The target is the TRAM domain of ribosomal protein uS12 methylthiotransferase RimO from Rhodopseudomonas palustris.

Target sequence: KRKVGTRQQVIIDEAGPNGAKGRSKADAPQIDGHVYLSSRRPLRVGELVTAKIDRADAYDLHGTVAG

Starting minibinder sequence: HHYNFLIHVYLHQIVAKKASKKEIKNAAKNLVKDYIVMAKKEGGSKKEIKEALKEALDEGLKEAKRDVKKGILDKKTAKIFEKALRKEVKKAMQ

Computed backbone of the complex, before any changes:
């Protein structure tokens, strides 16, 4: 809820051609959840990206890579 | 196989964009293509690709139904996605 509309730094754990799964670098707001990202460019595992969050579930965030 | 995150990515795009029927069909097509790409990167025997396609279908249908139950995805949109996913997997299995 509070996280929707924010920009978060996300470390990529798994990457596909058009999307990725990662973890938010922020300490407090998301402890054990995943961040699912769409991206127009290929991402690499271990890459740190800025993502705009557009949905939050009980466990997970969803967003789009901003860059 | 850890490709299931792609299902979450594409279903979210459908919801976030309030996708048209055409956009929903394109999402299903791209999901199947992405599963094939991932399976090929992991060694990609014909058998492994077919297994990945069955996984894309089974888990894609399962996740769409979960999103409908959660109220995130409406039933009409889910049916379009599910039908398109079945079609794309069937084509890829040939």
């Amino acid at each position: 809820k509070r996280k929707v509309g924010t920009r978060q730094q996300v470390i990529i754990d798994e990457a596909g051609p058009n999307g990725a799964k990662g973890r938010s670098k922020a300490d407090a707001p998301q402890i054990d959840g995943h961040v699912y990202l769409s991206s127009r460019r290929p991402l690499r595992v271990g890459e740190l990206v800025t993502a705009k969050i557009d949905r939050a579930d009980a466990y997970d965030l969803h967003g789009t890579v901003a860059g | 196989h850890h490709y299931n995150f792609l299902i979450h990515v594409y279903l979210h795009q459908i919801v976030a964009k309030k996708a048209s029927k055409k956009e929903i069909k394109n999402a299903a097509k791209n999901l199947v293509k992405d599963y094939i790409v991932m399976a090929k990167k992991e060694g990609g025997s014909k058998k492994e690709i077919k297994e990945a396609l069955k996984e894309a279908l089974d888990e894609g249908l399962k996740e769409a139904k979960r999103d409908v139950k959660k109220g995130i995805l409406d039933k009409k949109t889910a049916k379009i996605f599910e039908k398109a996913l079945r079609k794309e997997v069937k084509k890829a299995m040939q």

Nothing here is measured in a lab: every structure and outcome is a computed prediction.

Trial 1 mutates the binder's His12 to Asn, in helix 1, and the modelled interface improves slightly. Histidine hydrogen-bonds to the target's Asp54 and Arg55 and rests against both and His62. The smaller asparagine keeps the Arg55 bond and His62 contact, but adds nothing that explains the gain. This design becomes the reference, on which mutations are made until another improves on it.

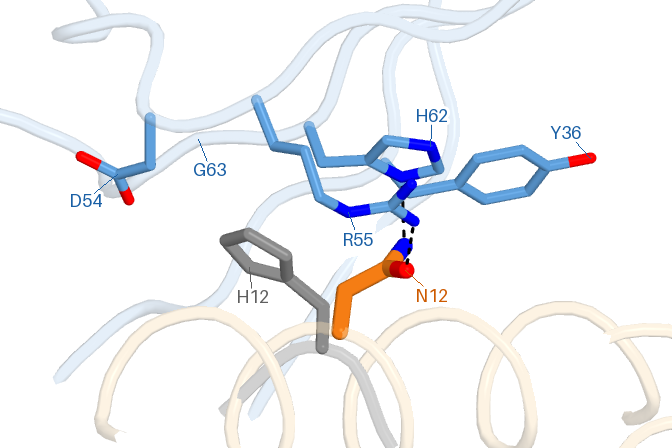
His12 to Asn near target Asp54, Arg55 and His62, with the old side chain gray, the new one orange and target residues blue. The close-ups each come from a single predicted structure, whose polar contacts are dashed; the description keeps to bonds found in a majority of the models.

Trial 2, Val37 to Thr in helix 2, leaves predicted binding essentially unchanged. Both similarly shaped side chains lie against the target's Pro17, so this contact seems to tolerate a hydroxyl.

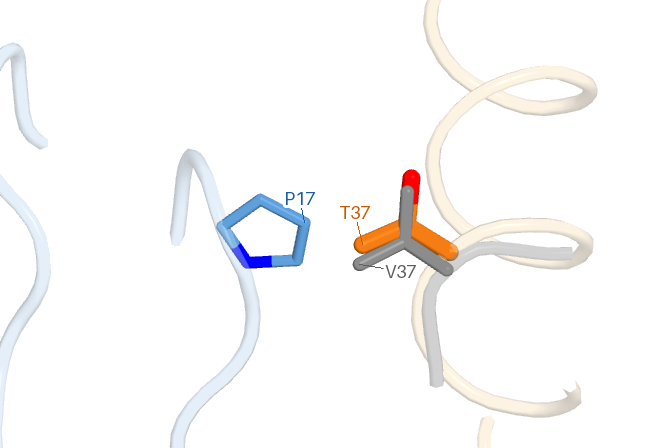
Val37 to Thr beside target Pro17.

Trial 3 combines Val9 to Trp and Gln13 to Tyr in helix 1 with Asp34 to Phe in helix 2, for a large predicted loss. In the reference, Val9 meets the target's Gly19, Leu37 and Ser38, Gln13 touches Ser38, and Asp34 contacts Pro17 while hydrogen-bonding to Asn18. The mutant has no reliable placement. Three aromatic side chains may be too bulky, though none can be singled out.

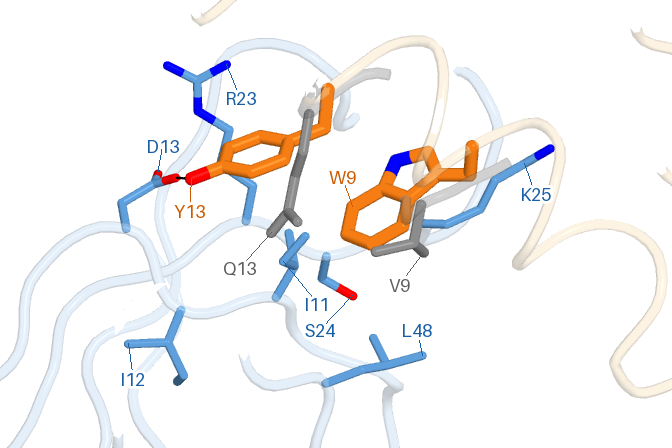
Val9 to Trp and Gln13 to Tyr, with the old binder overlaid on the new pose, near target Ile11, Asp13 and Lys25.

In trial 4, Val9 to Thr, the modelled interface deteriorates sharply. Valine's contacts with target Gly19, Leu37 and Ser38 give way to an uncertain pose. Threonine keeps the shape but trades a methyl for a hydroxyl, which suggests that burying a polar group here is costly.

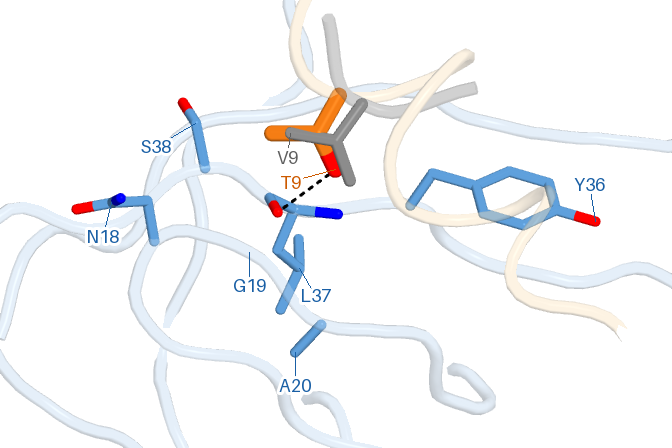
Val9 to Thr among target Gly19, Leu37 and Ser38.

Trial 5 makes Phe5 to Asn, Val9 to Thr and Gln13 to Leu, all in helix 1, and is predicted to weaken binding greatly. It removes a ring that spans target Glu14 to Gly16, Ala20, Lys21 and Tyr36, and no dependable pose remains. Thr9 alone already causes a large loss, so the other mutations cannot be judged.

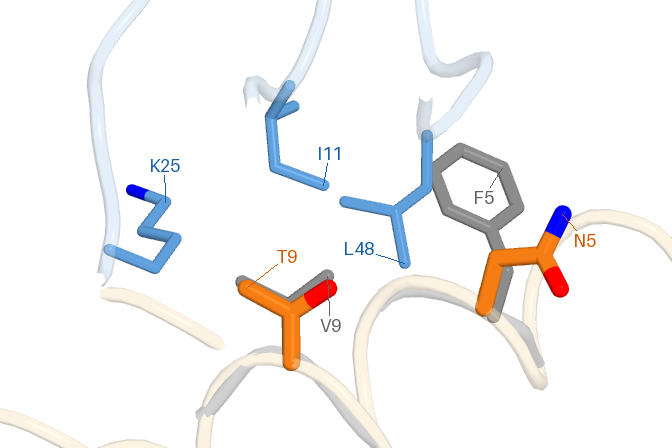
Val9 to Thr and Phe5 to Asn, with the old binder overlaid on the new pose, near target Ile11, Lys25 and Leu48.

With Val9 to Ile in trial 6, the modelled interface holds level. Isoleucine keeps target Gly19 and Ser38 and exchanges Leu37 for Ala20, while the binder's Tyr10 loses its hydrogen bond to target Asn18. A slightly larger aliphatic group seems acceptable, but the reference keeps valine.

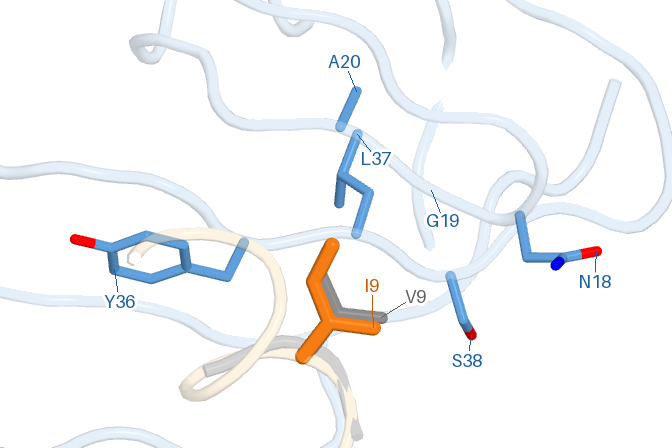
Val9 to Ile among target Gly19, Ala20 and Ser38.

Trial 7, His8 to Met in helix 1, makes no appreciable predicted difference. Either residue leans on the target's Tyr36, suggesting that this contact does not need histidine's ring.

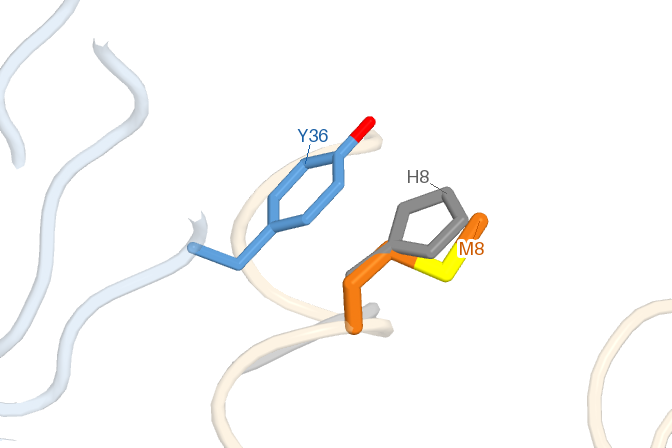
His8 to Met beside target Tyr36.

Trial 8 brings Phe5 to Lys, His8 to Asn and Ala16 to Phe into helix 1, and the predicted loss is large. Phe5 and His8 both contact target Tyr36 in the reference, and Ala16 grazes Asp54; the mutant cannot be placed with confidence. Replacing the broad Phe5 contact with a charged chain is a plausible cause, but is not isolated.

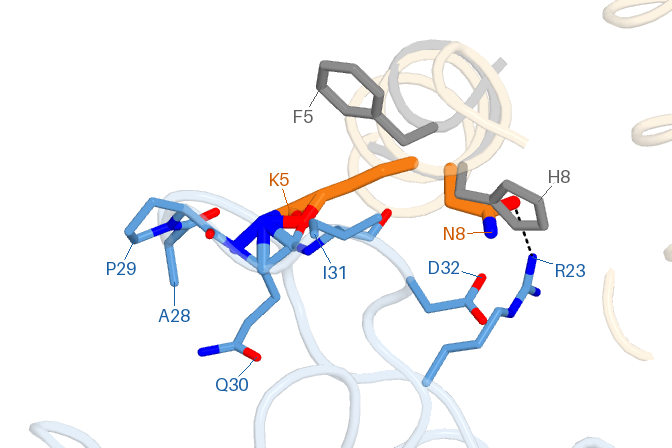
Phe5 to Lys and His8 to Asn, with the old binder overlaid on the new pose, near target Arg23 and Ala28 through Asp32.

Trial 9 joins Val9 to Ile, Asn12 to His and Asp34 to Asn, and the modelled interface deteriorates severely. No trustworthy pose emerges. Separately, the first two substitutions matter little, so suspicion falls on Asp34, whose carboxylate may accept a hydrogen bond from target Asn18 better than an amide does. A combined effect is also possible.

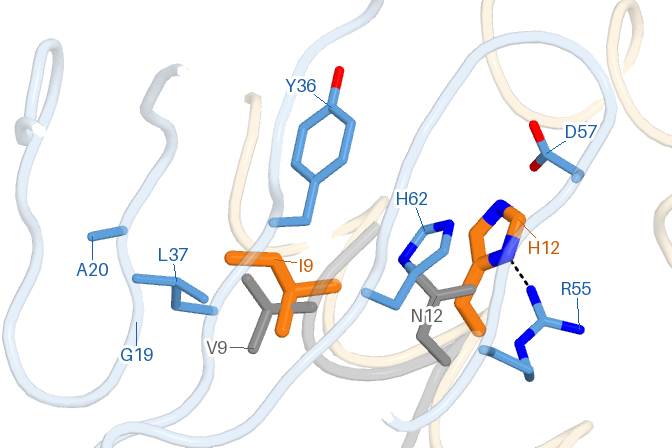
Val9 to Ile and Asn12 to His near target Gly19, Tyr36, Arg55 and His62.

Met38 to His, in helix 2, gives trial 10 a large predicted loss. Methionine lies along target Ala15, Gly16 and Pro17, whereas histidine leaves the binder's position unresolved. These small residues probably suit a flexible, nonpolar chain better than a rigid ring.

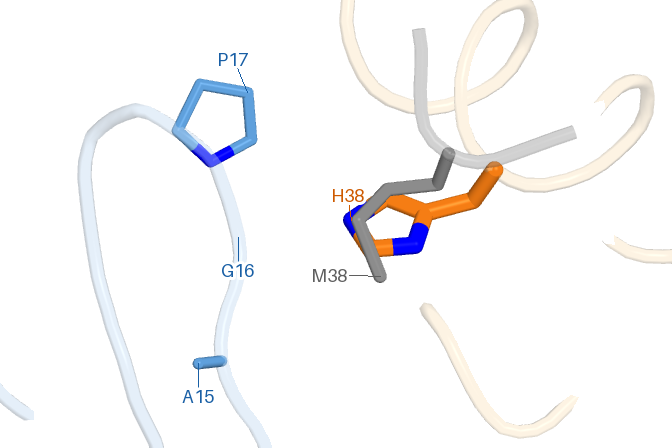
Met38 to His beside target Ala15, Gly16 and Pro17.

Trial 11 tries His8 to Ile, Gln13 to Glu and Met38 to Tyr, which together are predicted to weaken binding greatly. The old contacts, with target Tyr36, Ser38 and the Ala15 to Pro17 stretch respectively, have no credible modelled replacement. Another ring at position 38 could be responsible, though the other mutations may contribute.

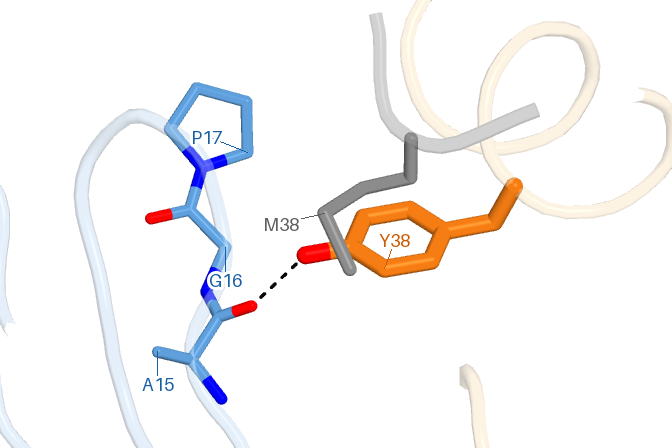
Met38 to Tyr beside target Ala15, Gly16 and Pro17.

In trial 12, Val9 to Ile and Asn12 to His accompany Glu51 to Lys in helix 3, and the modelled interface deteriorates. His12 hydrogen-bonds to target Asp54 and Arg55, and position 51 has no steady contact either way. However, Ile9 and Gln13 no longer reach target Ser38, and Met38 loses Ala15 and Gly16, which may explain the decline. It is milder than in trial 9, adding to the case that Asp34 matters.

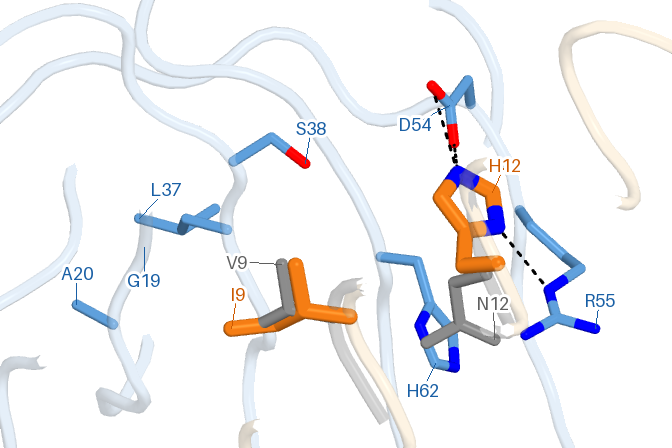
Val9 to Ile and Asn12 to His near target Leu37, Ser38, Asp54 and Arg55.

Trial 13 mutates Tyr10 to Ser, Met38 to Trp and the loop residue Ile72 to Tyr, at a large predicted loss. Tyr10's bond to target Asn18 and Ile72's light touch on Arg55 and Asp57 give way to an unreliable pose. That bond is dispensable in trial 6, so the bulky ring at 38 is a likelier, though unproven, cause.

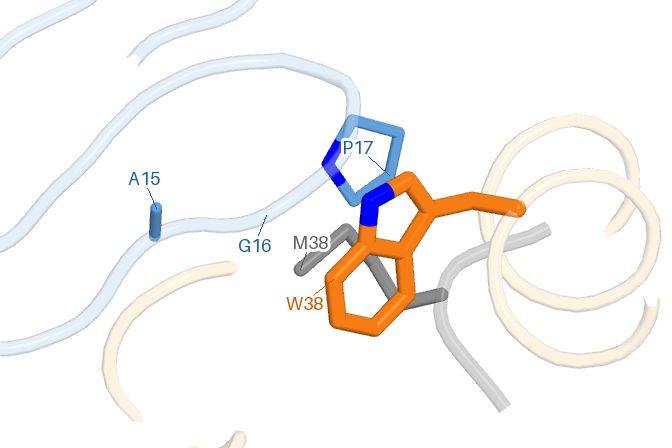
Met38 to Trp, with the old binder overlaid on the new pose, near target Ala15, Gly16 and Pro17.

Trial 14 combines His1 to Gly at the N terminus, His8 to Val, and Lys41 to Arg in helix 2, and the modelled interface improves. Position 1 still has no steady contact, Val8 keeps target Tyr36, and Arg41 now brushes Ala15 to Pro17. The binder's Val9 also gains target Tyr36, and Ile72 settles against Arg55. A compact valine may let helix 1 sit closer, but the credit cannot be divided. All three mutations enter the reference.

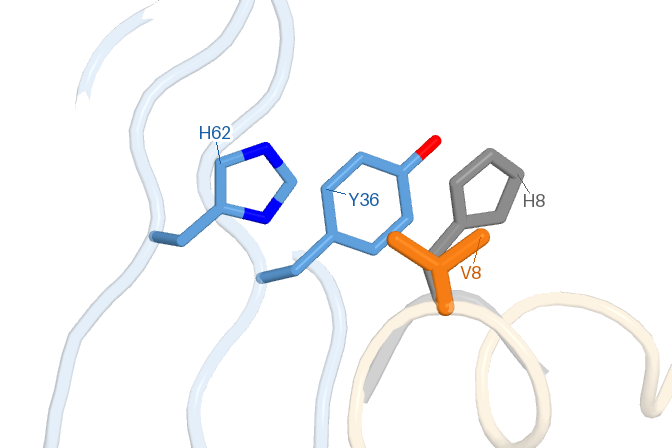
His8 to Val near target Tyr36 and His62.

Trial 15 makes Val9 to Ile with Ala56 to Leu and Asp67 to Trp, both in helix 3, and is predicted to strengthen binding. Ile9 adds target Ala20 to valine's contacts, Leu56 stays off the target, and Tyr10 loses its bond to target Asn18. Trp67 lies against target Arg55, where aspartate makes no steady contact. Indole rings pair well with arginine, so this may contribute, although it is not tested alone. All three are carried forward.

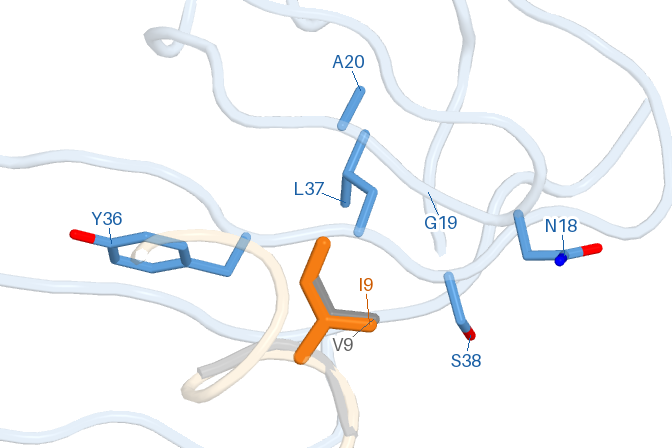
Val9 to Ile among target Gly19, Ala20, Tyr36, Leu37 and Ser38.

Val8 to Asn brings a predicted loss in trial 16. Asparagine still touches target Tyr36, but the binder's Ile9 no longer does, and new contacts, including a hydrogen bond from Gln13 to target Ser38, do not compensate. The tyrosine ring seems to prefer a nonpolar neighbor to a small amide.

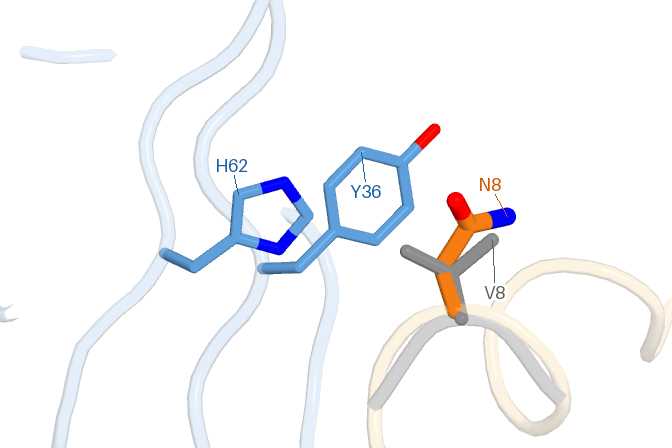
Val8 to Asn near target Tyr36 and His62.

Trial 17 changes Lys54 to Arg in the binder's helix 3, and predicted binding stays about the same. Neither residue makes steady contact with the target, and the charge is preserved.

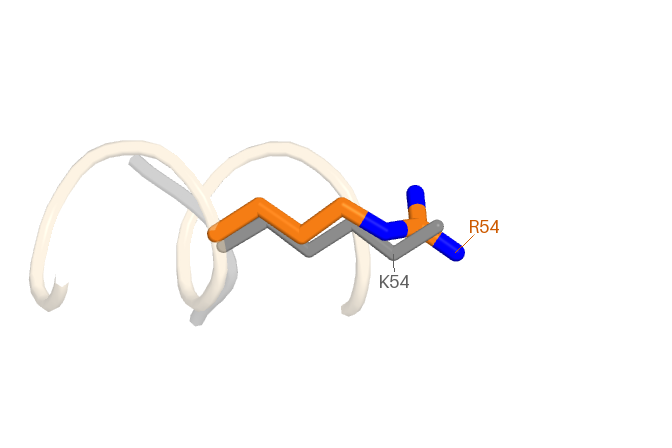
Lys54 to Arg, with no target residue close enough to draw.

Under trial 18's Val8 to Pro, Asn12 to His and Val15 to Ala, the modelled interface deteriorates. Pro8 still meets target Tyr36, but Phe5 loses it. His12 lacks the hydrogen bond to target Asp54 that Asn12 makes in this reference, and Ala15 gives up a faint Arg55 contact. Proline may distort helix 1, though its effect is not separated from the others.

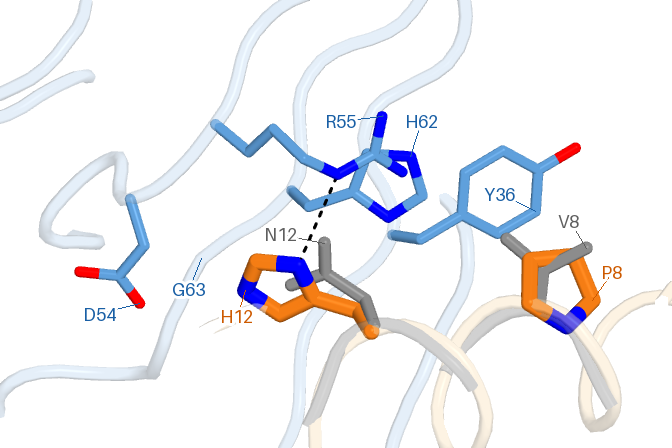
Asn12 to His and Val8 to Pro near target Tyr36, Asp54, Arg55 and His62.

Trial 19 introduces Leu6 to Asn and Val15 to Glu in helix 1, with Trp67 to Asp, and the predicted loss is large. Position 6 shifts its glancing contact from target Gly16 to Pro17, Asn18 and Gly19. Glu15 forms a salt bridge with target Arg55, but Asp67 abandons that arginine, and Ile9 loses target Ala20 and Tyr36. The new charge pair apparently cannot make up for the lost packing.

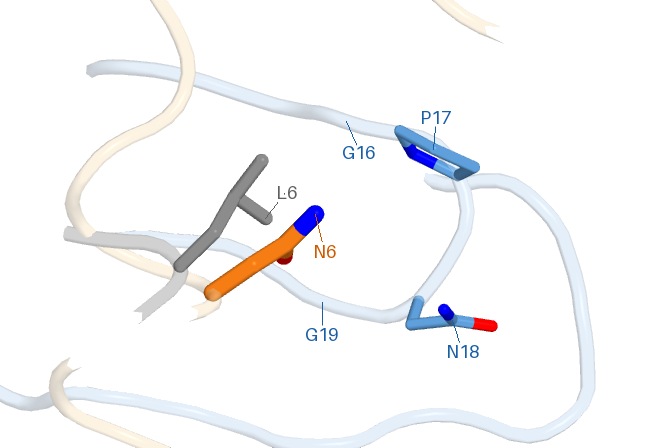
Leu6 to Asn beside target Gly16, Pro17, Asn18 and Gly19.

The best design is that of trial 15, carrying Gly1, Val8, Ile9, Asn12, Arg41, Leu56 and Trp67. It shows a large predicted gain over the start, with an interface modelled at moderate confidence.

Final sequence: GHYNFLIVIYLNQIVAKKASKKEIKNAAKNLVKDYIVMAKREGGSKKEIKEALKELLDEGLKEAKRWVKKGILDKKTAKIFEKALRKEVKKAMQ

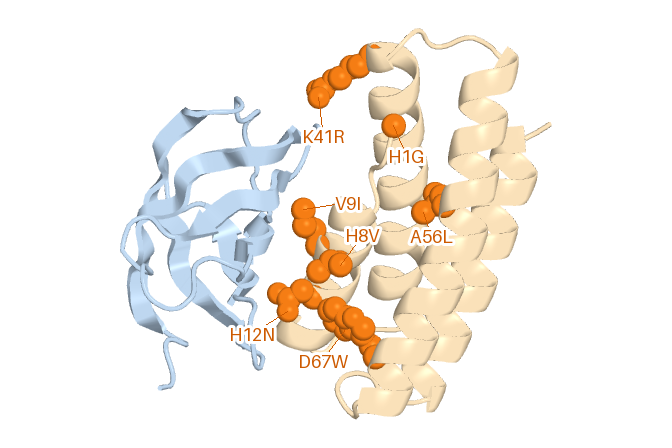
The final complex, with the target pale blue, the binder pale orange and mutated side chains as orange spheres.

The predictions favor a binder whose first helix presents a nonpolar face to the target's strands around Gly19, Ala20 and Tyr36 to Ser38. That means the broad ring of Phe5, replaced only in combined trials, a residue such as valine at 8, and valine or isoleucine at 9, with Gln13 alongside on target Ser38. On helix 2, they favor flexible Met38 against target Ala15 to Pro17 and probably Asp34 opposite Asn18, while position 37 takes valine or threonine. Near target Asp54, Arg55 and His62, asparagine is slightly preferred to histidine at binder position 12, and Trp67 may help by covering the arginine.

They argue against threonine at 9, asparagine at 8 and histidine at 38. Less certainly, since the evidence comes from combined mutations, they also disfavor larger rings at 9 or 38, proline in helix 1, and trading nonpolar packing for a salt bridge.